Nanobody edits against a DUF3850 domain-containing protein

The site on this target, a DUF3850 domain-containing protein from Gammaproteobacteria, posed a problem of mixed chemistry. Hydrophobic side chains lay among acidic and basic ones, so a binder had to cover greasy surface without burying unpaired charges. All structures and binding effects described here were computed, not measured.

Target sequence: MKCSHTLKIDGEYFYEILTGNKKAEFRKDDGHGFRRGEVIRLRETIWLNFDPAIGEKQIAKQLIHTRREALILITDVTIVNEIYKELPREPKFVMLSFDLISVIDLNKGIFLP

Starting nanobody: QWQLVESGGGLVQAGGSLRLSCTASGFTLSNYFNGWYRQTAGNEREWVALILRGGATLYADSVKGRFTISRDNAKNTVYLQMNSLKPEDTAVYYCTAQQSGSGGRGRTYWGQGTPVTVSS

Structure prediction before any mutation:
Amino acid sequence: MKCSHTLKIDGEYFYEILTGNKKAEFRKDDGHGFRRGEVIRLRETIWLNFDPAIGEKQIAKQLIHTRREALILITDVTIVNEIYKELPREPKFVMLSFDLISVIDLNKGIFLP
Amino acid sequence: QWQLVESGGGLVQAGGSLRLSCTASGFTLSNYFNGWYRQTAGNEREWVALILRGGATLYADSVKGRFTISRDNAKNTVYLQMNSLKPEDTAVYYCTAQQSGSGGRGRTYWGQGTPVTVSS
């Protein structure tokens, strides 16, 4: 199975995909050309950060790849700009409807439940 | 009214072990990413270990194989078991509970820190 694209996804959204609560993803299409039937690899990322509004100490914000990935199958592509005419025609904003194919934890070399 | 309180730090010889504890009050730890960070004098805090949403664990390369993070949800407590300690593990250790948000804007709770000294 070949993946057409590899994208980053925030850990909160990744978790909602794992649980089955999230079945669509909103993306800007800068020429990628997402199509029904393509398989997308989603790489989970999290921000390690310090809340500057409260803390007296600081650390550099750091984006960590957790090495968990989800494979999703695009089942439909909705071009939002075609629905809401007040949006400019470019860049295209798309809603990708998808099914979850699998989840892989590269740290363990196994599929997650 | 939220609080994270670390404990278990102290002085230990190289090769020894310590178990750090961090208990949350005012909120439920398991609703967040939980972690441990450490800070040495003159340096920024660095992450050491994380528990991700769904329970998977992740470790910095410098501690992998020696440190184990775990959580007891009934006690609202996260632990860091530190084995085979080295002098370079000397630091103040902080526990965290963190929301991950787009662009890194999530809320993070920090403890006050617990000092660990590893003598050679």
């Amino acid at each position: 199975m070949k993946c057409s694209h590899t994208l980053k996804i925030d850990g909160e959204y990744f978790y909602e995909i794992l649980t089955g609560n999230k079945k669509a993803e909103f993306r800007k299409d800068d020429g990628h050309g997402f199509r029904r039937g393509e398989v997308i690899r989603l790489r989970e990322t999290i921000w390690l950060n310090f809340d500057p509004a409260i803390g007296e100490k600081q650390i550099a914000k750091q984006l960590i790849h957790t090495r968990r990935e989800a494979l999703i199958l695009i089942t439909d592509v909705t071009i939002v700009n075609e629905i809401y005419k007040e949006l400019p025609r470019e860049p295209k904003f798309v809603m990708l409807s998808f099914d979850l194919i699998s989840v892989i934890d590269l740290n363990k070399g196994i599929f997650l439940p | 009214q939220w609080q994270l309180v670390e404990s278990g730090g102290g002085l230990v010889q190289a090769g020894g072990s310590l178990r750090l504890s961090c208990t949350a009050s005012g909120f439920t730890l398991s609703n967040y990413f939980n972690g441990w960070y450490r800070q040495t004098a003159g340096n920024e805090r660095e992450w050491v270990a994380l528990i991700l949403r769904g329970g998977a664990t992740l470790y910095a390369d410098s501690v992998k194989g020696r440190f184990t993070i775990s959580r007891d949800n009934a006690k609202n407590t996260v632990y860091l078991q530190m084995n085979s300690l080295k002098p370079e593990d000397t630091a103040v250790y902080y526990c965290t509970a963190q929301q991950s948000g787009s662009g890194g804007r999530g809320r993070t709770y920090w403890g006050q820190g617990t000092p660990v000294t590893v003598s050679s």

Numbering is sequential along each chain and follows no antibody scheme. In the starting model, binder F33, W47, L50, L52 and L58 covered a patch around target I46, L48, I64 and T66, while the CDR3 loop supplied hydrogen bonds. Each candidate was an edited copy of the best nanobody so far, called the parent, and was compared with it.

Candidate 1. S100K+G103R changed two CDR3 residues. S100 had hydrogen-bonded to target D10 and rested on target I46, while G103 had grazed target W47. The predicted binding call was a loss. The model could not place the binder reliably, so the cause was unclear, although replacing a small hydrogen-bonding serine with a long lysine may have contributed. The parent stayed.

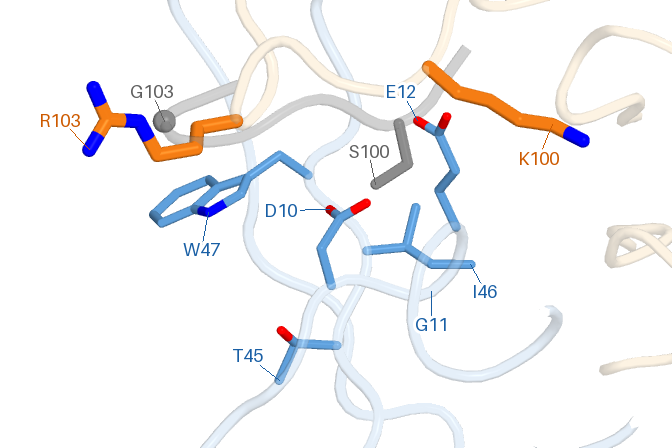
S100K+G103R near target D10, E12, I46 and W47, with old side chains in gray, new ones in orange and target residues in blue. These views use one predicted model apiece and draw its polar contacts as dashes; the description keeps to bonds found in a majority of the models.

Candidate 2. G103Y put an aromatic ring on the glycine that had grazed target W47. Per the model, it probably left recognition of the target intact, and it was not kept. The tyrosine only brushed target K61, and binder S100 came off target I46. The ring apparently found little to cover.

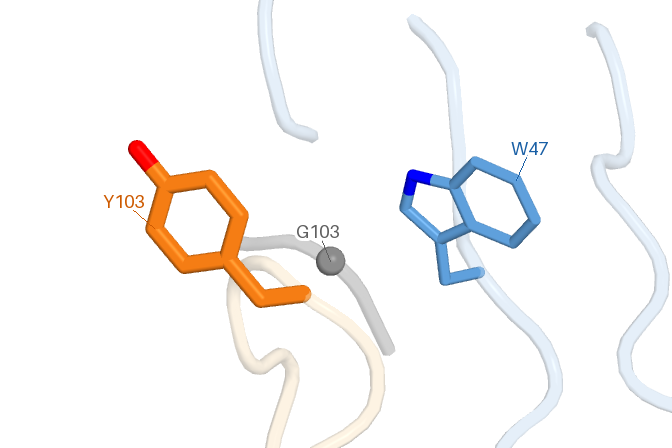
G103Y beside target W47.

Candidate 3. S102G removed a CDR3 side chain that had made only glancing contact with target D10 and Y13. The binder ended up with better predicted binding and became the parent. G102 lay lightly against target D10 and W47. Binder F33 moved from target G11 to L48, binder Y37 met target F50, and binder S100 met target E12, although Q98 lost its hydrogen bond to the target backbone. Glycine's flexibility may have let the loop and its neighbours settle more favorably.

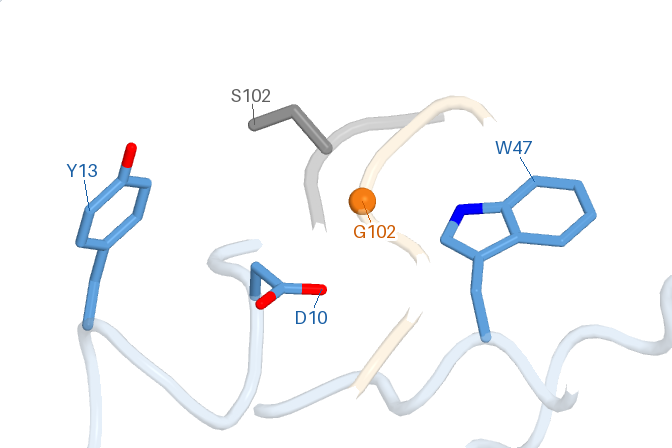
S102G with target D10, Y13 and W47.

Candidate 4. L52K+G104S replaced a CDR2 leucine that had sat on target I46 and T66, and a CDR3 glycine at the edge of target N49 and K61. The computed call was a large loss, and the pair was dropped. No dependable binding arrangement emerged. Burying a lysine charge was a plausible cost, but this candidate did not separate the edits.

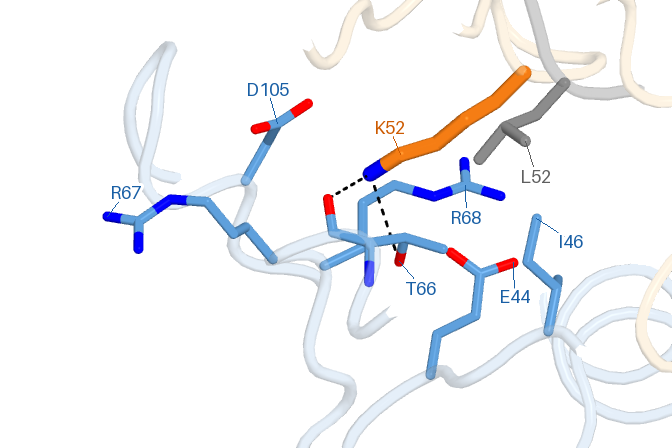
L52K among target I46, T66 and R68.

Candidate 5. R53K+Q98D altered CDR2 and CDR3. R53 had formed salt bridges with target E12 and E16 and leaned on target Y15, while Q98 had skimmed target L48 and N49. Per the model, the pair probably impaired recognition severely, so the parent stayed. The binder shifted, and K53 kept target Y15 and gained a backbone hydrogen bond with target R68, but made neither salt bridge. D98 scarcely reached target W47. The missing ion pairs and an added acid near an acidic target patch could both have mattered.

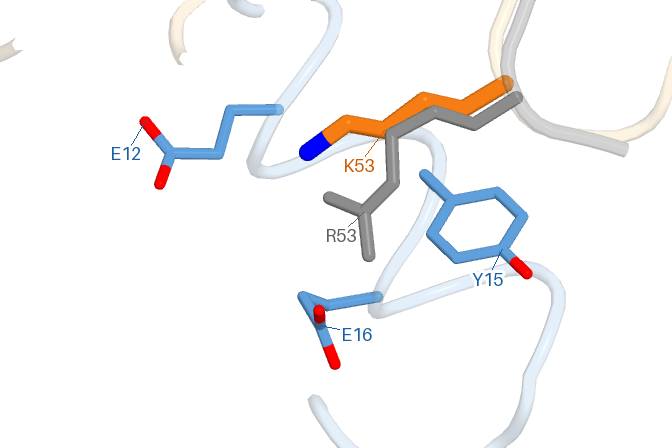
R53K with target E12, Y15 and E16.

Candidate 6. R53I replaced only that arginine, the partner of target E12, E16 and Y15. The binder ended up binding worse in the prediction and was set aside. Isoleucine still lay on target Y15 but could form no salt bridge. Binder S100 lost its hydrogen bond to target D10, and new bonds from Q98 to the target backbone did not compensate. Hydrophobic contact alone seemed insufficient at position 53.

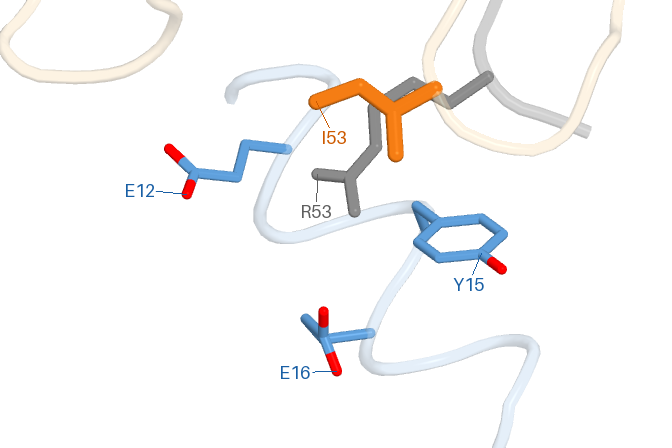
R53I with target E12, Y15 and E16.

Candidate 7. G106T added a branched side chain to a CDR3 glycine that had just reached target N49. The predicted call was no change, and the parent stayed. Threonine brushed target F50 and P52, while some contacts elsewhere lapsed, including binder Y37 on target F50. The contacts did not explain why those losses cost so little.

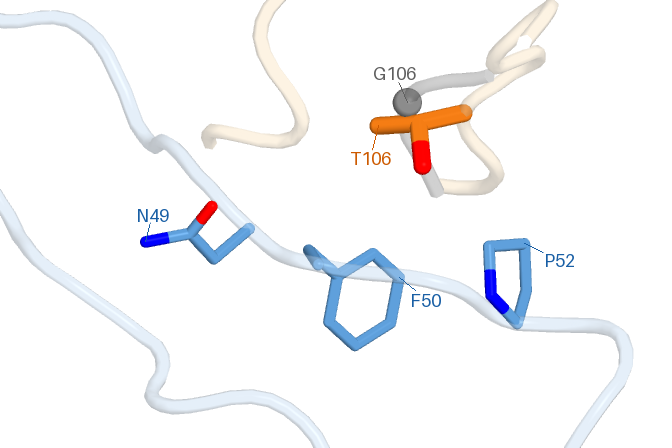
G106T near target N49, F50 and P52.

Candidate 8. Q99R+T108N edited both ends of CDR3. Q99 had lightly touched target E12 and W47, and T108 had hydrogen-bonded to the backbone of target N49. Per the model, the pair probably enhanced recognition, and both edits were carried forward. In a shifted pose, R99 formed a salt bridge with target E12 and N108 rested on target N49. Binder Q98 and W110 bonded to the backbone of target N49 and D51, respectively, while binder R53 let go of target E16. The new ion pair was a likely contributor, though neither edit was tested alone.

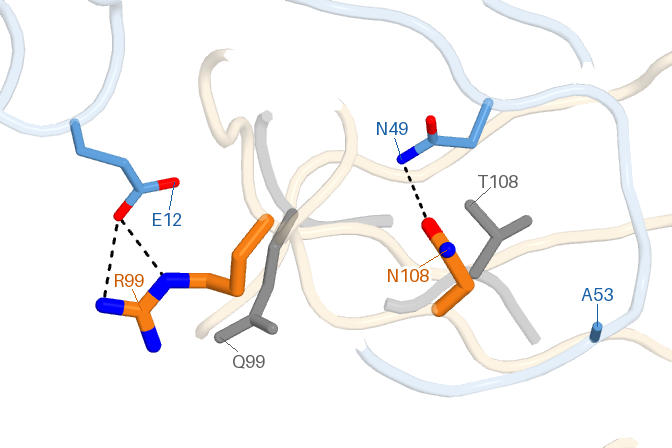
Q99R+T108N with target E12, N49 and A53.

Candidate 9. G106T was applied to the new parent, in which the glycine had grazed target G55. The binder ended up with about the same predicted binding, and the edit was not kept. Threonine held no lasting contact with the target, suggesting that this position was peripheral.

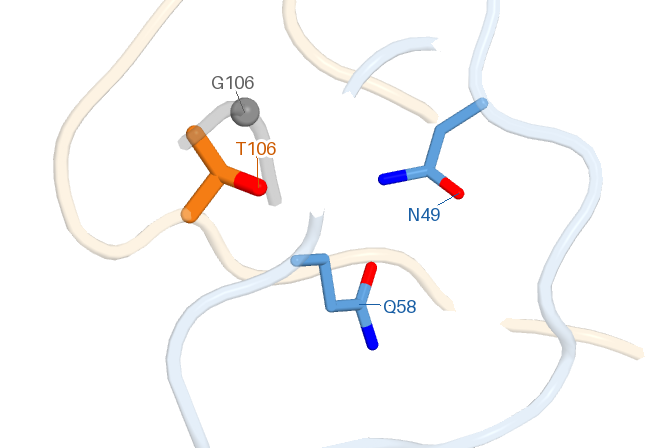
G106T near target N49 and Q58.

Candidate 10. L58E+G103I replaced a CDR2 leucine that had lain against target T66 and a glycine that had skimmed target K61. The computed call was a large loss, and the parent stayed. E58 remained on target T66 and I103 pressed against target D10, E12 and Y13, but the binder moved, taking its F33 and Y37 off target L48 and F50. Either a partly buried carboxylate or new bulk against the target's acids could have been responsible.

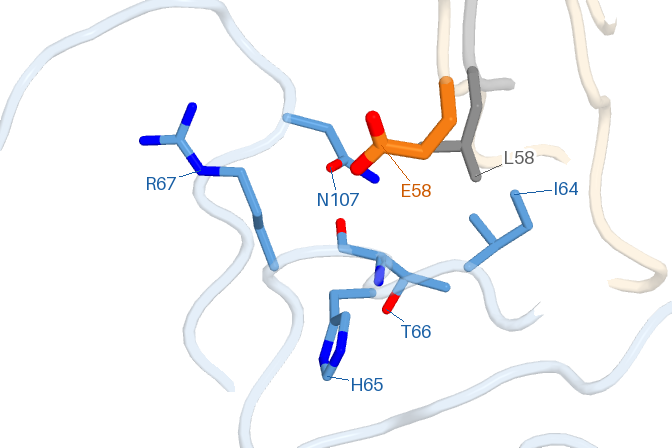
L58E near target I64, H65 and T66.

Candidate 11. G54P+R99Q changed a CDR2 glycine at the fringe of target Y15 and reverted the arginine that had paired with target E12. Per the model, the pair probably impaired recognition greatly, and it was dropped. Proline settled on target Y15, but Q99 hardly reached target E12, and the binder shifted. The lost salt bridge and proline's backbone restriction were both plausible causes.

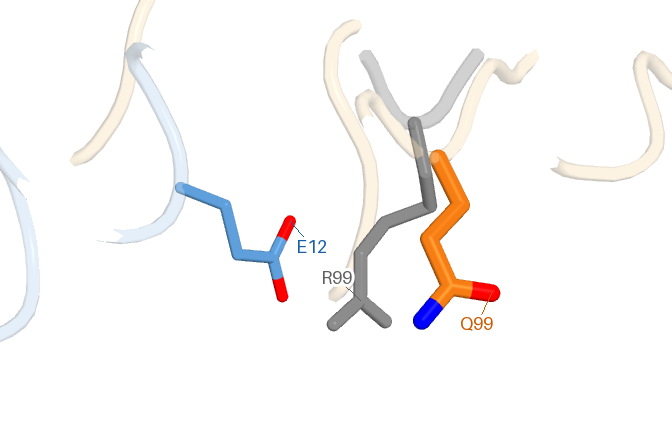
R99Q beside target E12.

Candidate 12. L58W enlarged the leucine that had rested on target T66. The binder ended up binding far worse in the model, so the parent stayed. Tryptophan covered both target I64 and T66, but the pose changed. Binder Y37 left target F50, binder W110 lost its bond to target D51, and binder R53 switched from target E12 to E16. The larger ring probably bought local contact at the expense of the overall fit.

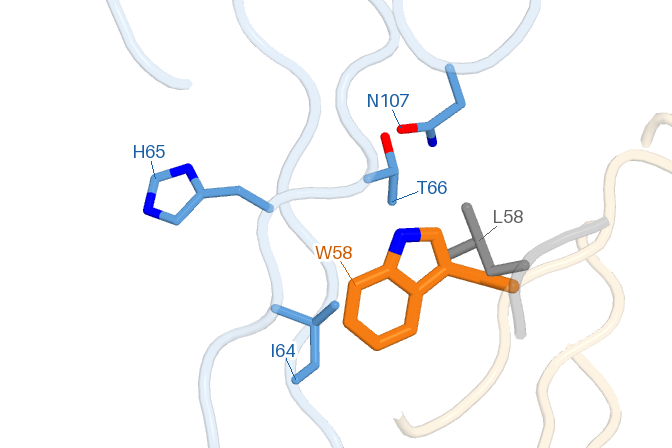
L58W near target I64, H65 and T66.

Candidate 13. L52K, now by itself, replaced the other CDR2 leucine on target T66. The predicted call was a large loss, and the edit was rejected. As in candidate 4, the model found no trustworthy placement. Lysine was thus enough to do the damage without G104S, probably because its charge suited this snug contact poorly, with target R68 nearby.

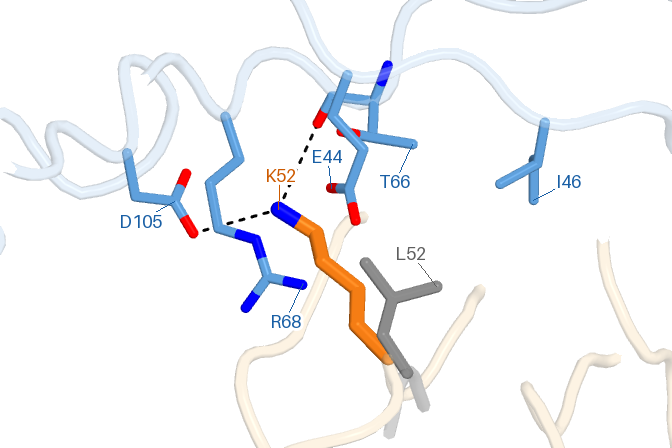
L52K among target I46, T66 and R68.

Candidate 14. R99E+R105I replaced two CDR3 arginines, the first paired with target E12 and the second loosely beside target G55 and E56. Per the model, the pair probably impaired recognition sharply, and it was not kept. Neither new residue held on to the target, and binder R53 and S100 also lost their bonds to target E12. Repulsion between E99 and that glutamate was a reasonable inference, although R105I could have contributed.

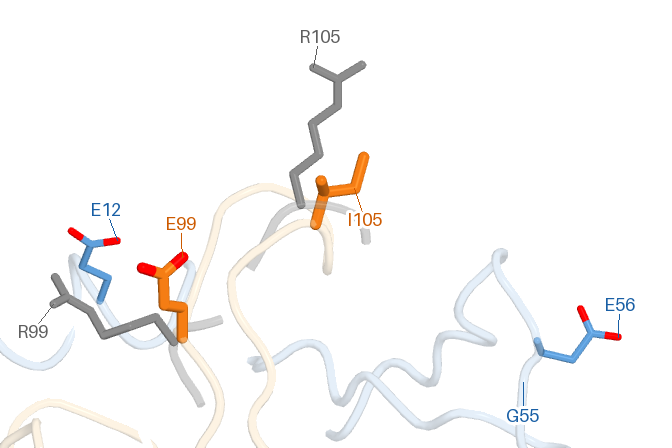
R99E+R105I with target E12, G55 and E56.

Candidate 15. A56R+N108V replaced a CDR2 alanine that had sat against target R68 and the asparagine on target N49. The binder ended up with worse predicted binding, and the parent stayed. R56 gained a salt bridge with target D105 and a hydrogen bond to the backbone of target T66, but lay close to the positive target R68. V108 met target D51, and the shifted binder lost its Q98 bond to target N49. Charge repulsion or the loss of the asparagine may have outweighed the gains.

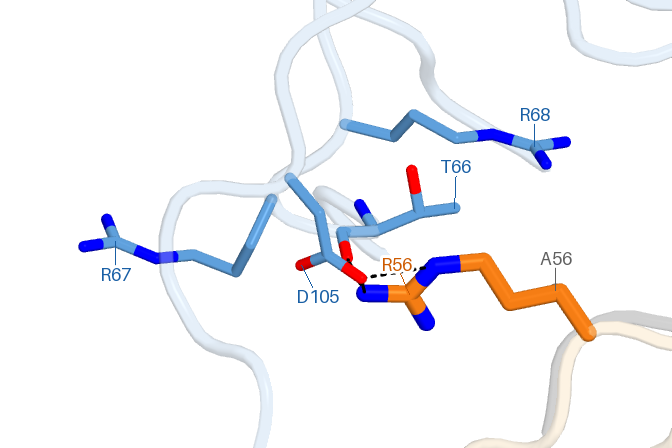
A56R with target T66, R68 and D105.

Candidate 16. F33I exchanged the CDR1 ring that had covered target I46 and L48 for a smaller, branched side chain. The computed call was a gain, and this candidate became the parent. Isoleucine kept both contacts. Binder E44 reached target F50, binder Q98 reached target L48, and binder G101 made a backbone-to-backbone hydrogen bond with target W47. Binder W47 and W110 gave up target L48 and D51, respectively. The smaller hydrophobe may have allowed closer seating on the target strand.

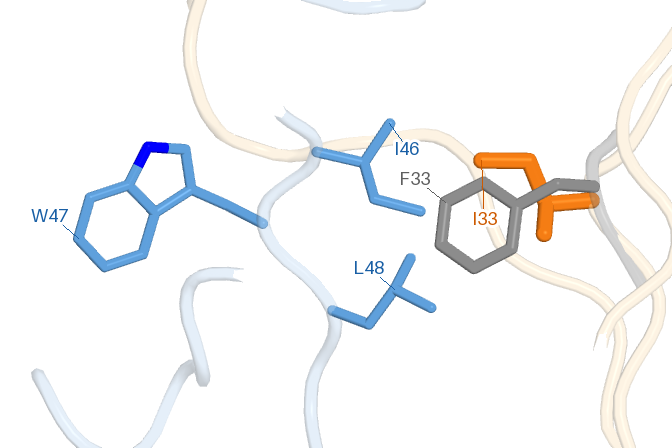
F33I against target I46, W47 and L48.

Candidate 17. Q98R replaced the glutamine that had lain along target L48 and N49 and hydrogen-bonded to the latter's backbone. Per the model, it probably impaired recognition, and it was dropped. Arginine bonded to the backbone of target W47 instead. The binder shifted, its I33 leaving target L48 and its Y37 and E44 leaving target F50. The longer side chain apparently could not be accommodated in the parent's pose.

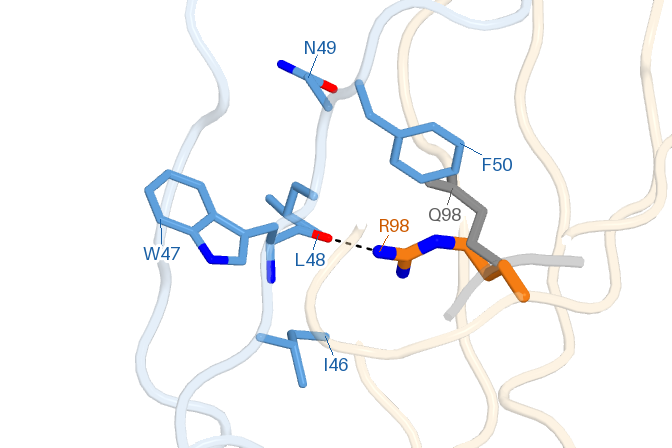
Q98R along target I46 through F50.

The best design was candidate 16, which carried F33I+Q99R+S102G+T108N. It was predicted to bind far better than the starting nanobody, with a confidently modelled interface.

Final nanobody: QWQLVESGGGLVQAGGSLRLSCTASGFTLSNYINGWYRQTAGNEREWVALILRGGATLYADSVKGRFTISRDNAKNTVYLQMNSLKPEDTAVYYCTAQRSGGGGRGRNYWGQGTPVTVSS

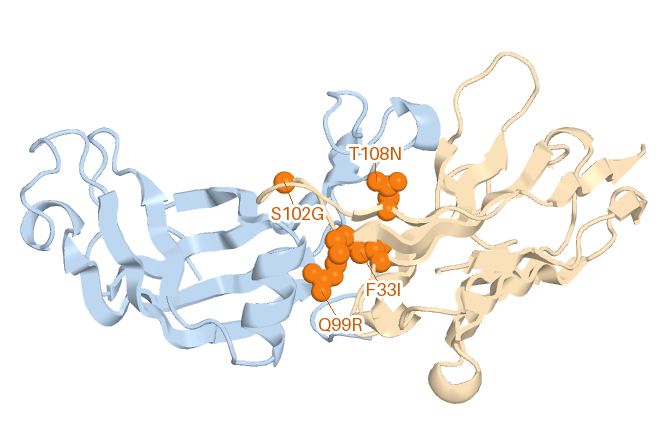
The final complex, with the target in pale blue, the binder in pale orange and the side chains that differ from the start as orange spheres.

The predictions favored medium-sized aliphatic side chains over target I46, L48, I64 and T66, supplied by binder I33, L50, L52 and L58. The binder's framework aromatics extended that surface, with W47 on target I64, Y37 on target F50, and W110 on target F50 and P52. At target E12, the favored partners were arginines at binder positions 53 and 99, the former also covering target Y15. Along target D10 and the backbone of target W47 and N49, the best model used neutral or small CDR3 residues for hydrogen bonding: Q98, S100, G101 and G102.

The predictions disfavored lysine at binder position 52, isoleucine at 53, tryptophan at 58 and arginine at 98. Acids at 58, 98 or 99, lysine at 53 or 100, and arginine at 56 were also suspect, but appeared only in paired edits. Tyrosine at 103 and threonine at 106 offered no benefit. Added local contact often failed to improve predicted binding when it drew the binder off target L48 or F50.